The surface that the binder came to cover on this target, an Apea-like HEPN domain-containing protein from Novosphingobium, was built mainly from helices, together with short stretches of strand and an adjoining loop. The binder was a nanobody. All structures and outcomes here were computed, so each verdict rested on a predicted interface and none on a measurement.

Target sequence: MDLQAISNQEALDGIELLLARSDFLDAFADLETAVLRVLRSCGTVPKGEPFSQRVKALKTAEKTTLIAKSNHAQRDQIADEIMALLQIRADIVHSRMSIRTIDGKLAAFFLNVQETGALFPACRILNHSELKQLSSMVTRLTERISALNRVNPASSPRPPSLGGAGVP

Starting nanobody, numbered sequentially along the chain: QVQLQESGGGLVQAGGSLRLSCAASGSISSLGNTGWYRQAPGKEREFVAAIIVLDKTNYADSVKGRFTISRDNAKNTVYLQMNSLKPEDTAVYYCAVRSPWDYNTIYWGQGTQVTVSS

The predicted pose of the binder on its target:
Amino acid sequence: MDLQAISNQEALDGIELLLARSDFLDAFADLETAVLRVLRSCGTVPKGEPFSQRVKALKTAEKTTLIAKSNHAQRDQIADEIMALLQIRADIVHSRMSIRTIDGKLAAFFLNVQETGALFPACRILNHSELKQLSSMVTRLTERISALNRVNPASSPRPPSLGGAGVP
Amino acid sequence: QVQLQESGGGLVQAGGSLRLSCAASGSISSLGNTGWYRQAPGKEREFVAAIIVLDKTNYADSVKGRFTISRDNAKNTVYLQMNSLKPEDTAVYYCAVRSPWDYNTIYWGQGTQVTVSS
């Protein structure tokens, strides 16, 4: 018996975990684009700063007052939710991934070197279903932040009306 | 800034139950890491329970099966249901939230006393 061997099914399940990680990162790139569009529609000109600073600008930019005042609390909560997911994204991108079986299912272990050990659990443990749920949460945030920008239809970006259309 | 207010502590007999609440001003309900810690007299502060993304939970071995952490995102509140309390659970219980904006910043509540009499 080869103690280092991985069964063919475990190897396929591990590949599916990697693909789910990639899908999460792609969904996050779409969110980054949506945040940039909101900032520009509010007259804020990002200057090549990191995404975390662009999310901060949603809460403090001079021109975000063009978003209706009644939506400012929701905007701020969306920004906080984005930042929480950005921390998860950072752990996924910058951590060594280890694959272990938990309760009969493969899970990805991301060693979170930014966590100080005893105060919080230092390791993020995510299975395939959880990675897919995170992707859905990111997609919903993209929809939510874009919807706040639609207070005035003439000033709001519109999603493409045709599926599969090429983008520039 | 996040401000945390714990409540629900008190005196209870061994085997009894208490429910702690931690209400936040700010966005701790927005996928952040939130937890409960405790400190007994003469001991170091120790981890009790945490709730993180997707409402995943983690517990210290000493409380597994007896304590349940949960949250209500609409009320921006995290709860710790403590059942089958033992005298060794006597401590000041603190709510803690990791900042979504600064990974190295943890906000602490002022603490609530739990006393379990035998």

The first trial made two replacements in the binder's CDR3, P100V and W101V. The starting design could not be placed reliably on the target, so none of its residues had contacts to go by. The pair was expected to reduce affinity. Placement stayed uncertain, and losing the rigid proline could not be separated from losing the large aromatic ring.

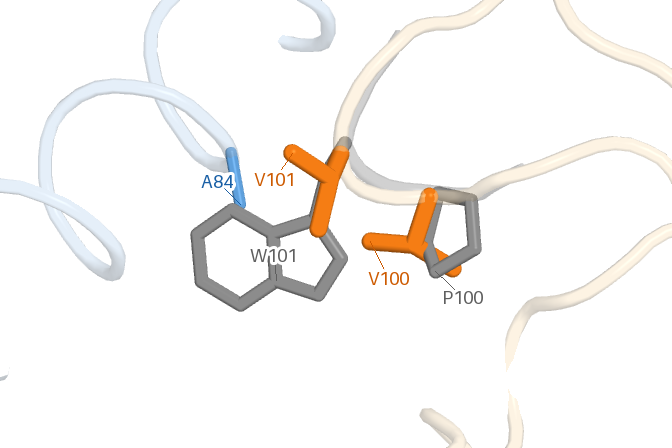
P100V and W101V near target A84, with the old binder laid onto the new pose, old side chains in gray, new ones in orange and target residues in blue. Here and below, any dashes link polar atoms that lie close in one sampled model; some don't hold up in repeat predictions, and the text doesn't count them.

Trial 2 put an aromatic ring into CDR2 of the starting design with I52F. Predicted affinity fell, and without a dependable pose there were no contacts to explain why.

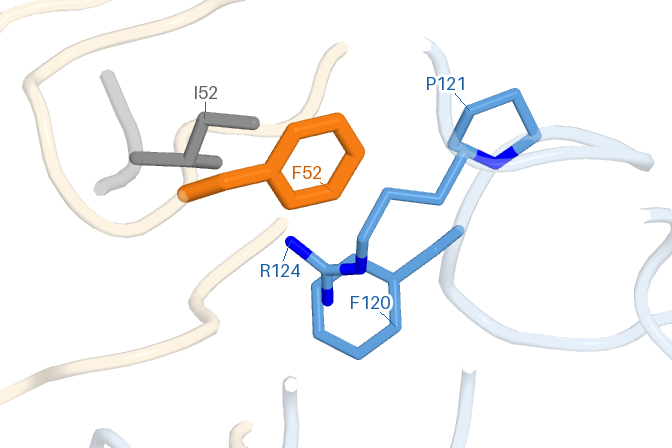
I52F with target F120, P121 and R124.

In trial 3, P100G removed the CDR3 proline by itself. This was expected to reduce affinity. The pose remained unsettled, but glycine and valine both allow more backbone freedom than proline, so the loop may have benefited from being held stiff.

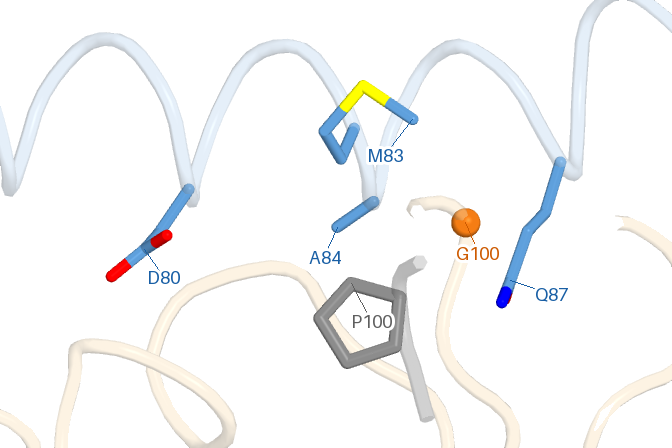
P100G with target D80, M83, A84 and Q87.

Trial 4 placed two phenylalanines in CDR3, R98F and I106F, replacing a positive charge and a branched aliphatic side chain. A loss of affinity was predicted, with no trustworthy interface from which to read a cause.

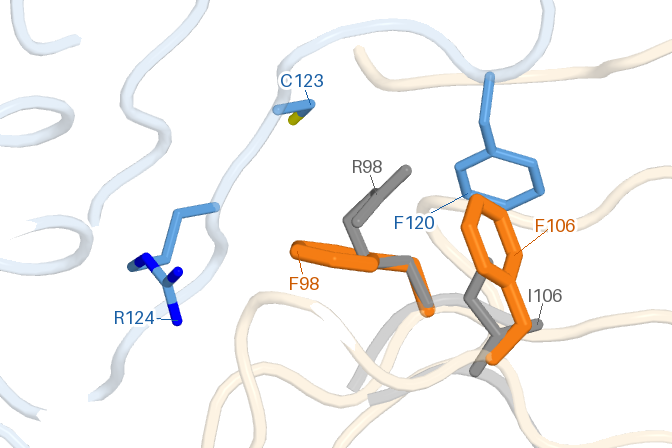
R98F and I106F near target F120, C123 and R124, with the old binder laid onto the new pose.

Trial 5 combined S27V in CDR1 with L54F in CDR2. Together they were expected to weaken binding. The added nonpolar bulk left the binder's position as doubtful as before.

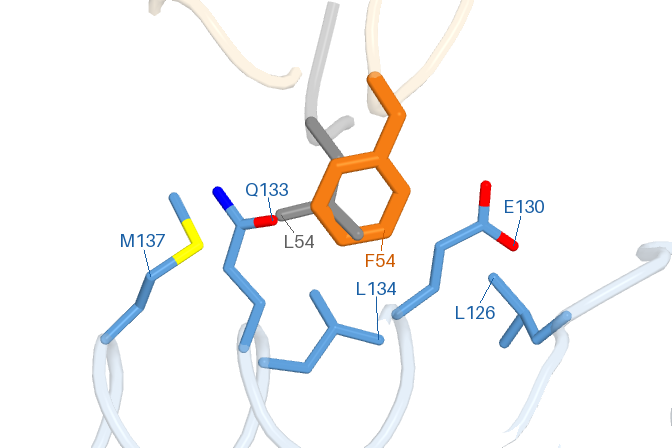
L54F with target L126, E130, Q133, L134 and M137.

Trial 6, T34F, exchanged a small polar residue in CDR1 for a large ring. Expected affinity dropped, for reasons the uncertain model could not show, and the starting sequence remained the best design so far.

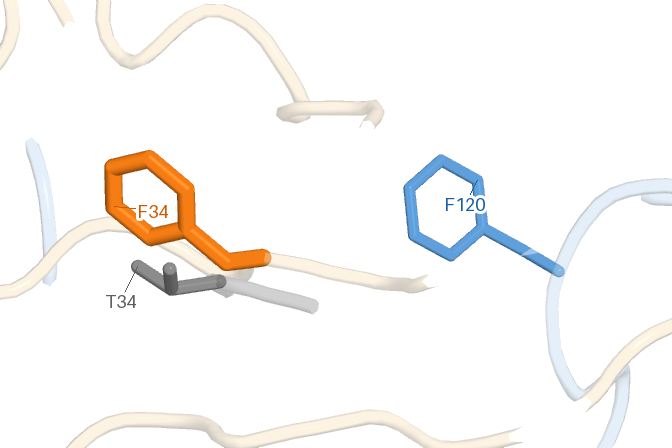
T34F with target F120.

Trial 7 changed the neighbouring residue with N33E, turning a neutral amide with no assignable partner into a longer, negatively charged side chain. The replacement was expected to enhance affinity and was carried forward. The binder now had a credible pose, in which E33 lay against target F120 and formed a salt bridge with target R124. Glutamate probably supplied both the reach and the charge to engage that arginine.

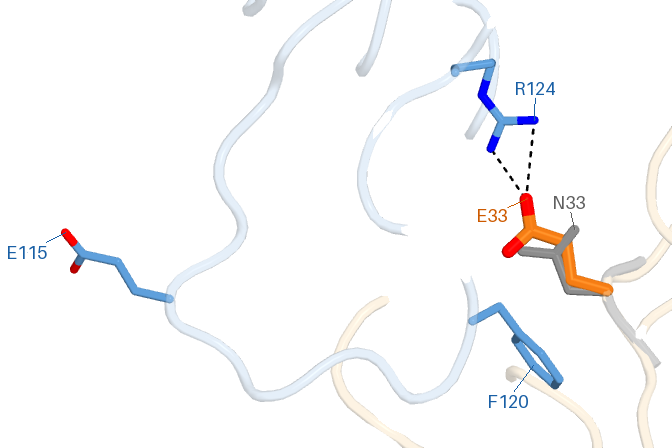
N33E with target E115, F120 and R124.

Working from the E33 design, trial 8 introduced S29D and N104I. Binder S29 had only grazed target D80, and N104 had been at the edge of target T116. The pair was expected to reduce affinity sharply, and the pose became unreliable. An aspartate beside D80 may have been repelled, although the new isoleucine could also have contributed.

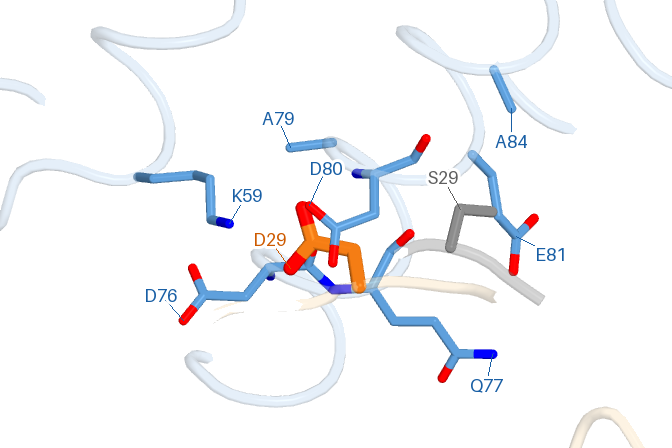
S29D laid onto the earlier design's pose, near target K59, Q77, D80 and E81.

Trial 9 paired S99H with I106F in CDR3. S99 had made a backbone hydrogen bond to target Q87, while I106 had rested on target L119. Modelled affinity declined and the binder lost its defined position. Both new side chains were larger, so crowding at either site was plausible.

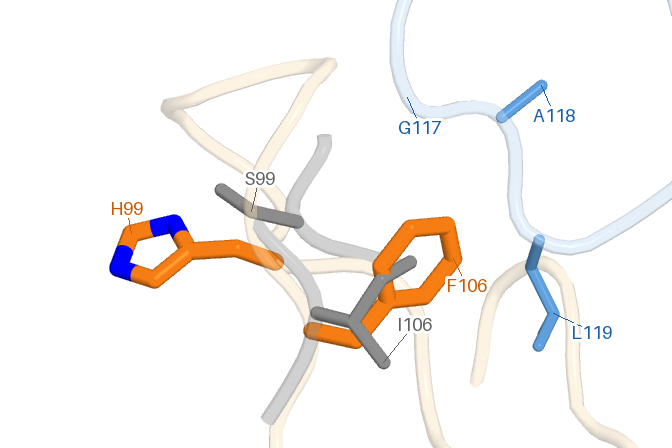
I106F and S99H with target G117, A118 and L119.

Trial 10 added opposite charges, S29K and L54E. Whereas S29 had been marginal to target D80, L54 had nestled among target E130, Q133, L134 and M137. A large reduction in affinity was expected, and no reliable pose survived. A carboxylate would probably be ill suited to a partly nonpolar patch bordered by E130, but the lysine's share was unknown.

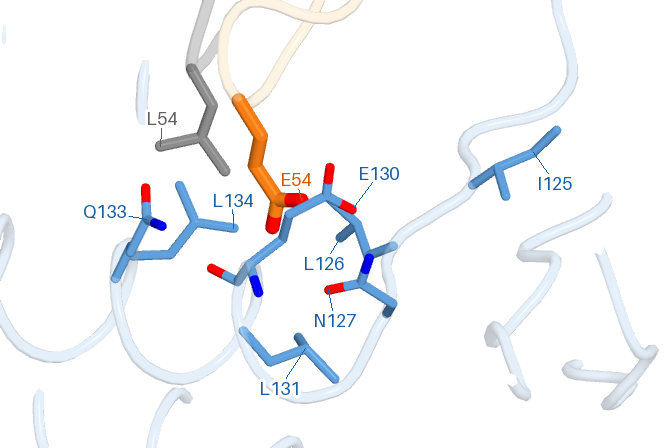
L54E laid onto the earlier design's pose, near target L126, E130, Q133 and L134.

In trial 11, L54D altered the same leucine, alongside S27I at a serine that had brushed target K59 and D80. Predicted affinity fell steeply, again leaving the placement unresolved. Two acids at position 54, each with a different companion, had now fared alike, which suggested without proving that this helix face disfavoured a negative charge.

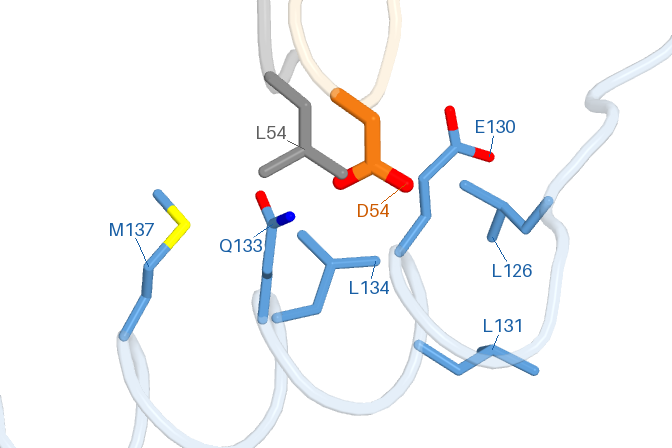
L54D laid onto the earlier design's pose, near target E130, Q133, L134 and M137.

Trial 12 made two charged residues aromatic, E33F and R98F. Binder E33 had engaged target F120 and R124, and R98 had leaned on target A118. These replacements were expected to reduce affinity greatly. The complex was no longer well defined, and loss of the salt bridge was a likely contributor.

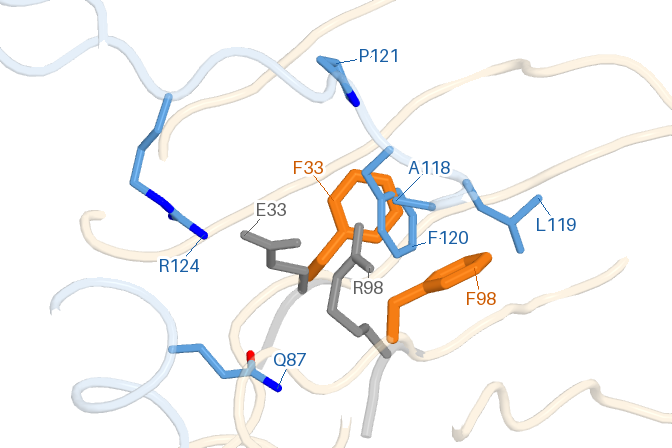
R98F and E33F laid onto the earlier design's pose, near target Q87, A118, F120 and R124.

Trial 13 made E33M alone, offering target F120 and R124 an uncharged side chain of roughly glutamate's length. Here too the expected loss of affinity was large, and the pose could not be trusted. Methionine should have been able to pack against a ring but could not form a salt bridge. With asparagine also inferior, the carboxylate seemed to be what mattered.

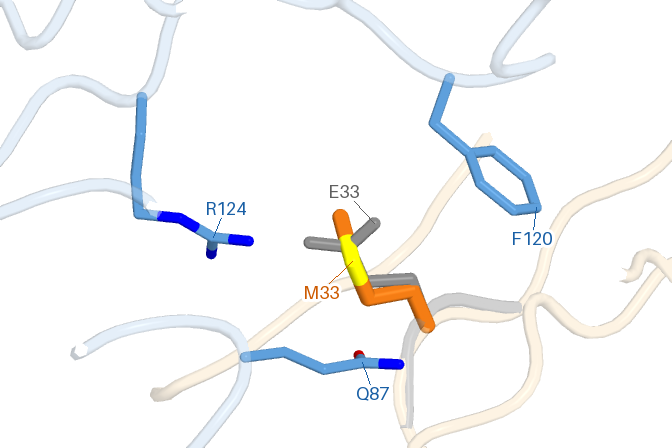
E33M laid onto the earlier design's pose, near target Q87, F120 and R124.

Trial 14 brought L54F to the leucine seated by target L134 and M137, and R98Y to the arginine beside target A118. The combination was expected to lower affinity. With no firm pose, either an awkward ring at 54 or the change at 98 could have been responsible.

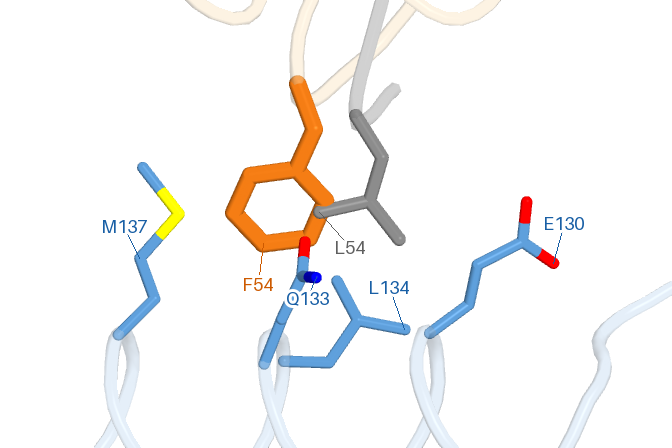
L54F with target E130, Q133, L134 and M137.

Trial 15 tried L54Y against that same helix, together with I28L, where the isoleucine had only skimmed target D80. Much weaker binding was predicted, and the binder's placement was uncertain. Every acidic or aromatic replacement of L54 had now lost ground, consistent with a site suited to a compact aliphatic group, though none was tested alone.

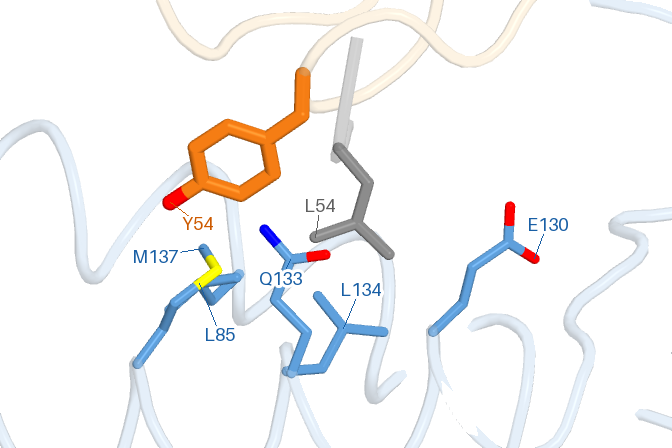
L54Y with target L85, E130, Q133, L134 and M137.

Trial 16, still built on the E33 design, combined K56I with Y103P. Binder K56 had hydrogen-bonded to the backbone of target I125 and lain against target E130 in a salt bridge, and Y103 had packed against target Q87. The pair was expected to enhance affinity greatly and became the best design so far.

I56 now sat on target L126, E130 and L134, while P103 made only glancing contact with target Q87 and T116. Elsewhere, framework F47 gained contact with target P121, binder V53 left target I88, and binder R98 came near the similarly charged target R124. Isoleucine may have extended the nonpolar contact beside L54, and proline may have stiffened CDR3, but neither could be credited separately.

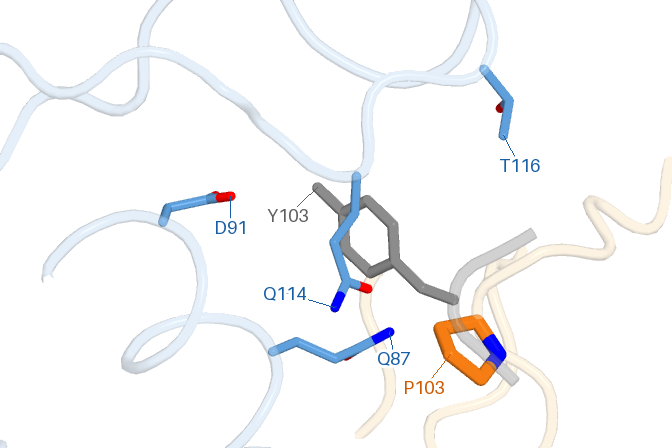
Y103P with target Q87, D91, Q114 and T116.

Trial 17 trimmed one carbon from this new design with I106V, at the residue resting on target L119. That was expected to reduce affinity, so isoleucine stayed. Valine still reached L119, and the contacts did not explain the difference, though the shorter side chain may have fitted less snugly.

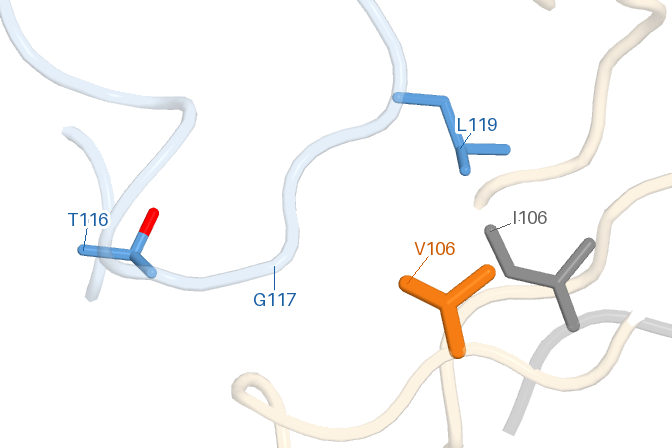
I106V with target T116, G117 and L119.

Trial 18 introduced two asparagines, G32N and S99N. Binder G32 had no consistent partner on the target, and S99 by now only grazed target Q87. An enhancement of affinity was expected, and both were kept. Neither asparagine held a stable contact with the target, but binder L31 gained one with target A84. Any benefit was probably indirect, perhaps through loop shape, and could not be assigned to either replacement.

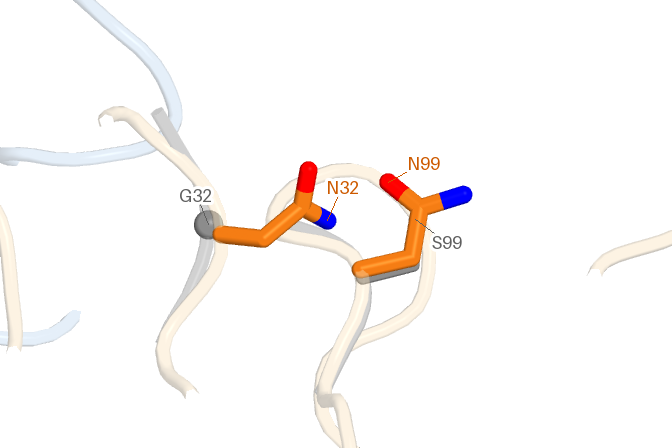
S99N and G32N, with no target residue close enough to be drawn.

That design was the best overall, carrying G32N, N33E, K56I, S99N and Y103P. It was expected to bind far more strongly than the start, although its interface was modelled with only moderate confidence.

Final sequence: QVQLQESGGGLVQAGGSLRLSCAASGSISSLNETGWYRQAPGKEREFVAAIIVLDITNYADSVKGRFTISRDNAKNTVYLQMNSLKPEDTAVYYCAVRNPWDPNTIYWGQGTQVTVSS

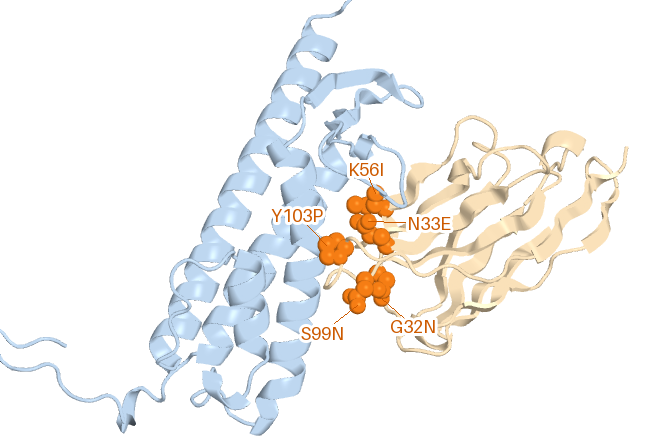
The whole final complex, with the target in pale blue, the binder in pale orange and side chains that differ from the start as orange spheres.

Taken together, the predictions favoured a largely nonpolar interface around a well-placed charge. The clearest preference was for glutamate at binder position 33, against target F120 and paired with R124. Aliphatic side chains in CDR2, namely V53, L54 and I56, covered the patch around target L126, L134 and M137. The target loop from G117 to P121 was held by binder Y37, F47, A50 and I106, with Y37 hydrogen-bonding to the backbone of target L119. On the helix carrying target D80 and A84 lay binder L31, P100 and W101, the tryptophan hydrogen-bonding to D80 and reaching across to target V55, K56 and K59.

Single replacements argued against removing the charge at 33, shortening I106 or, in the starting design, putting glycine at 100 or phenylalanine at 34 or 52. Paired replacements argued more tentatively against acids or aromatic rings at 54, charges at 29, and aromatic rings at 98 or 106. The models did not require every salt bridge: the one from position 33 appeared worth keeping, whereas the one from position 56 was given up in the trial with the largest predicted gain.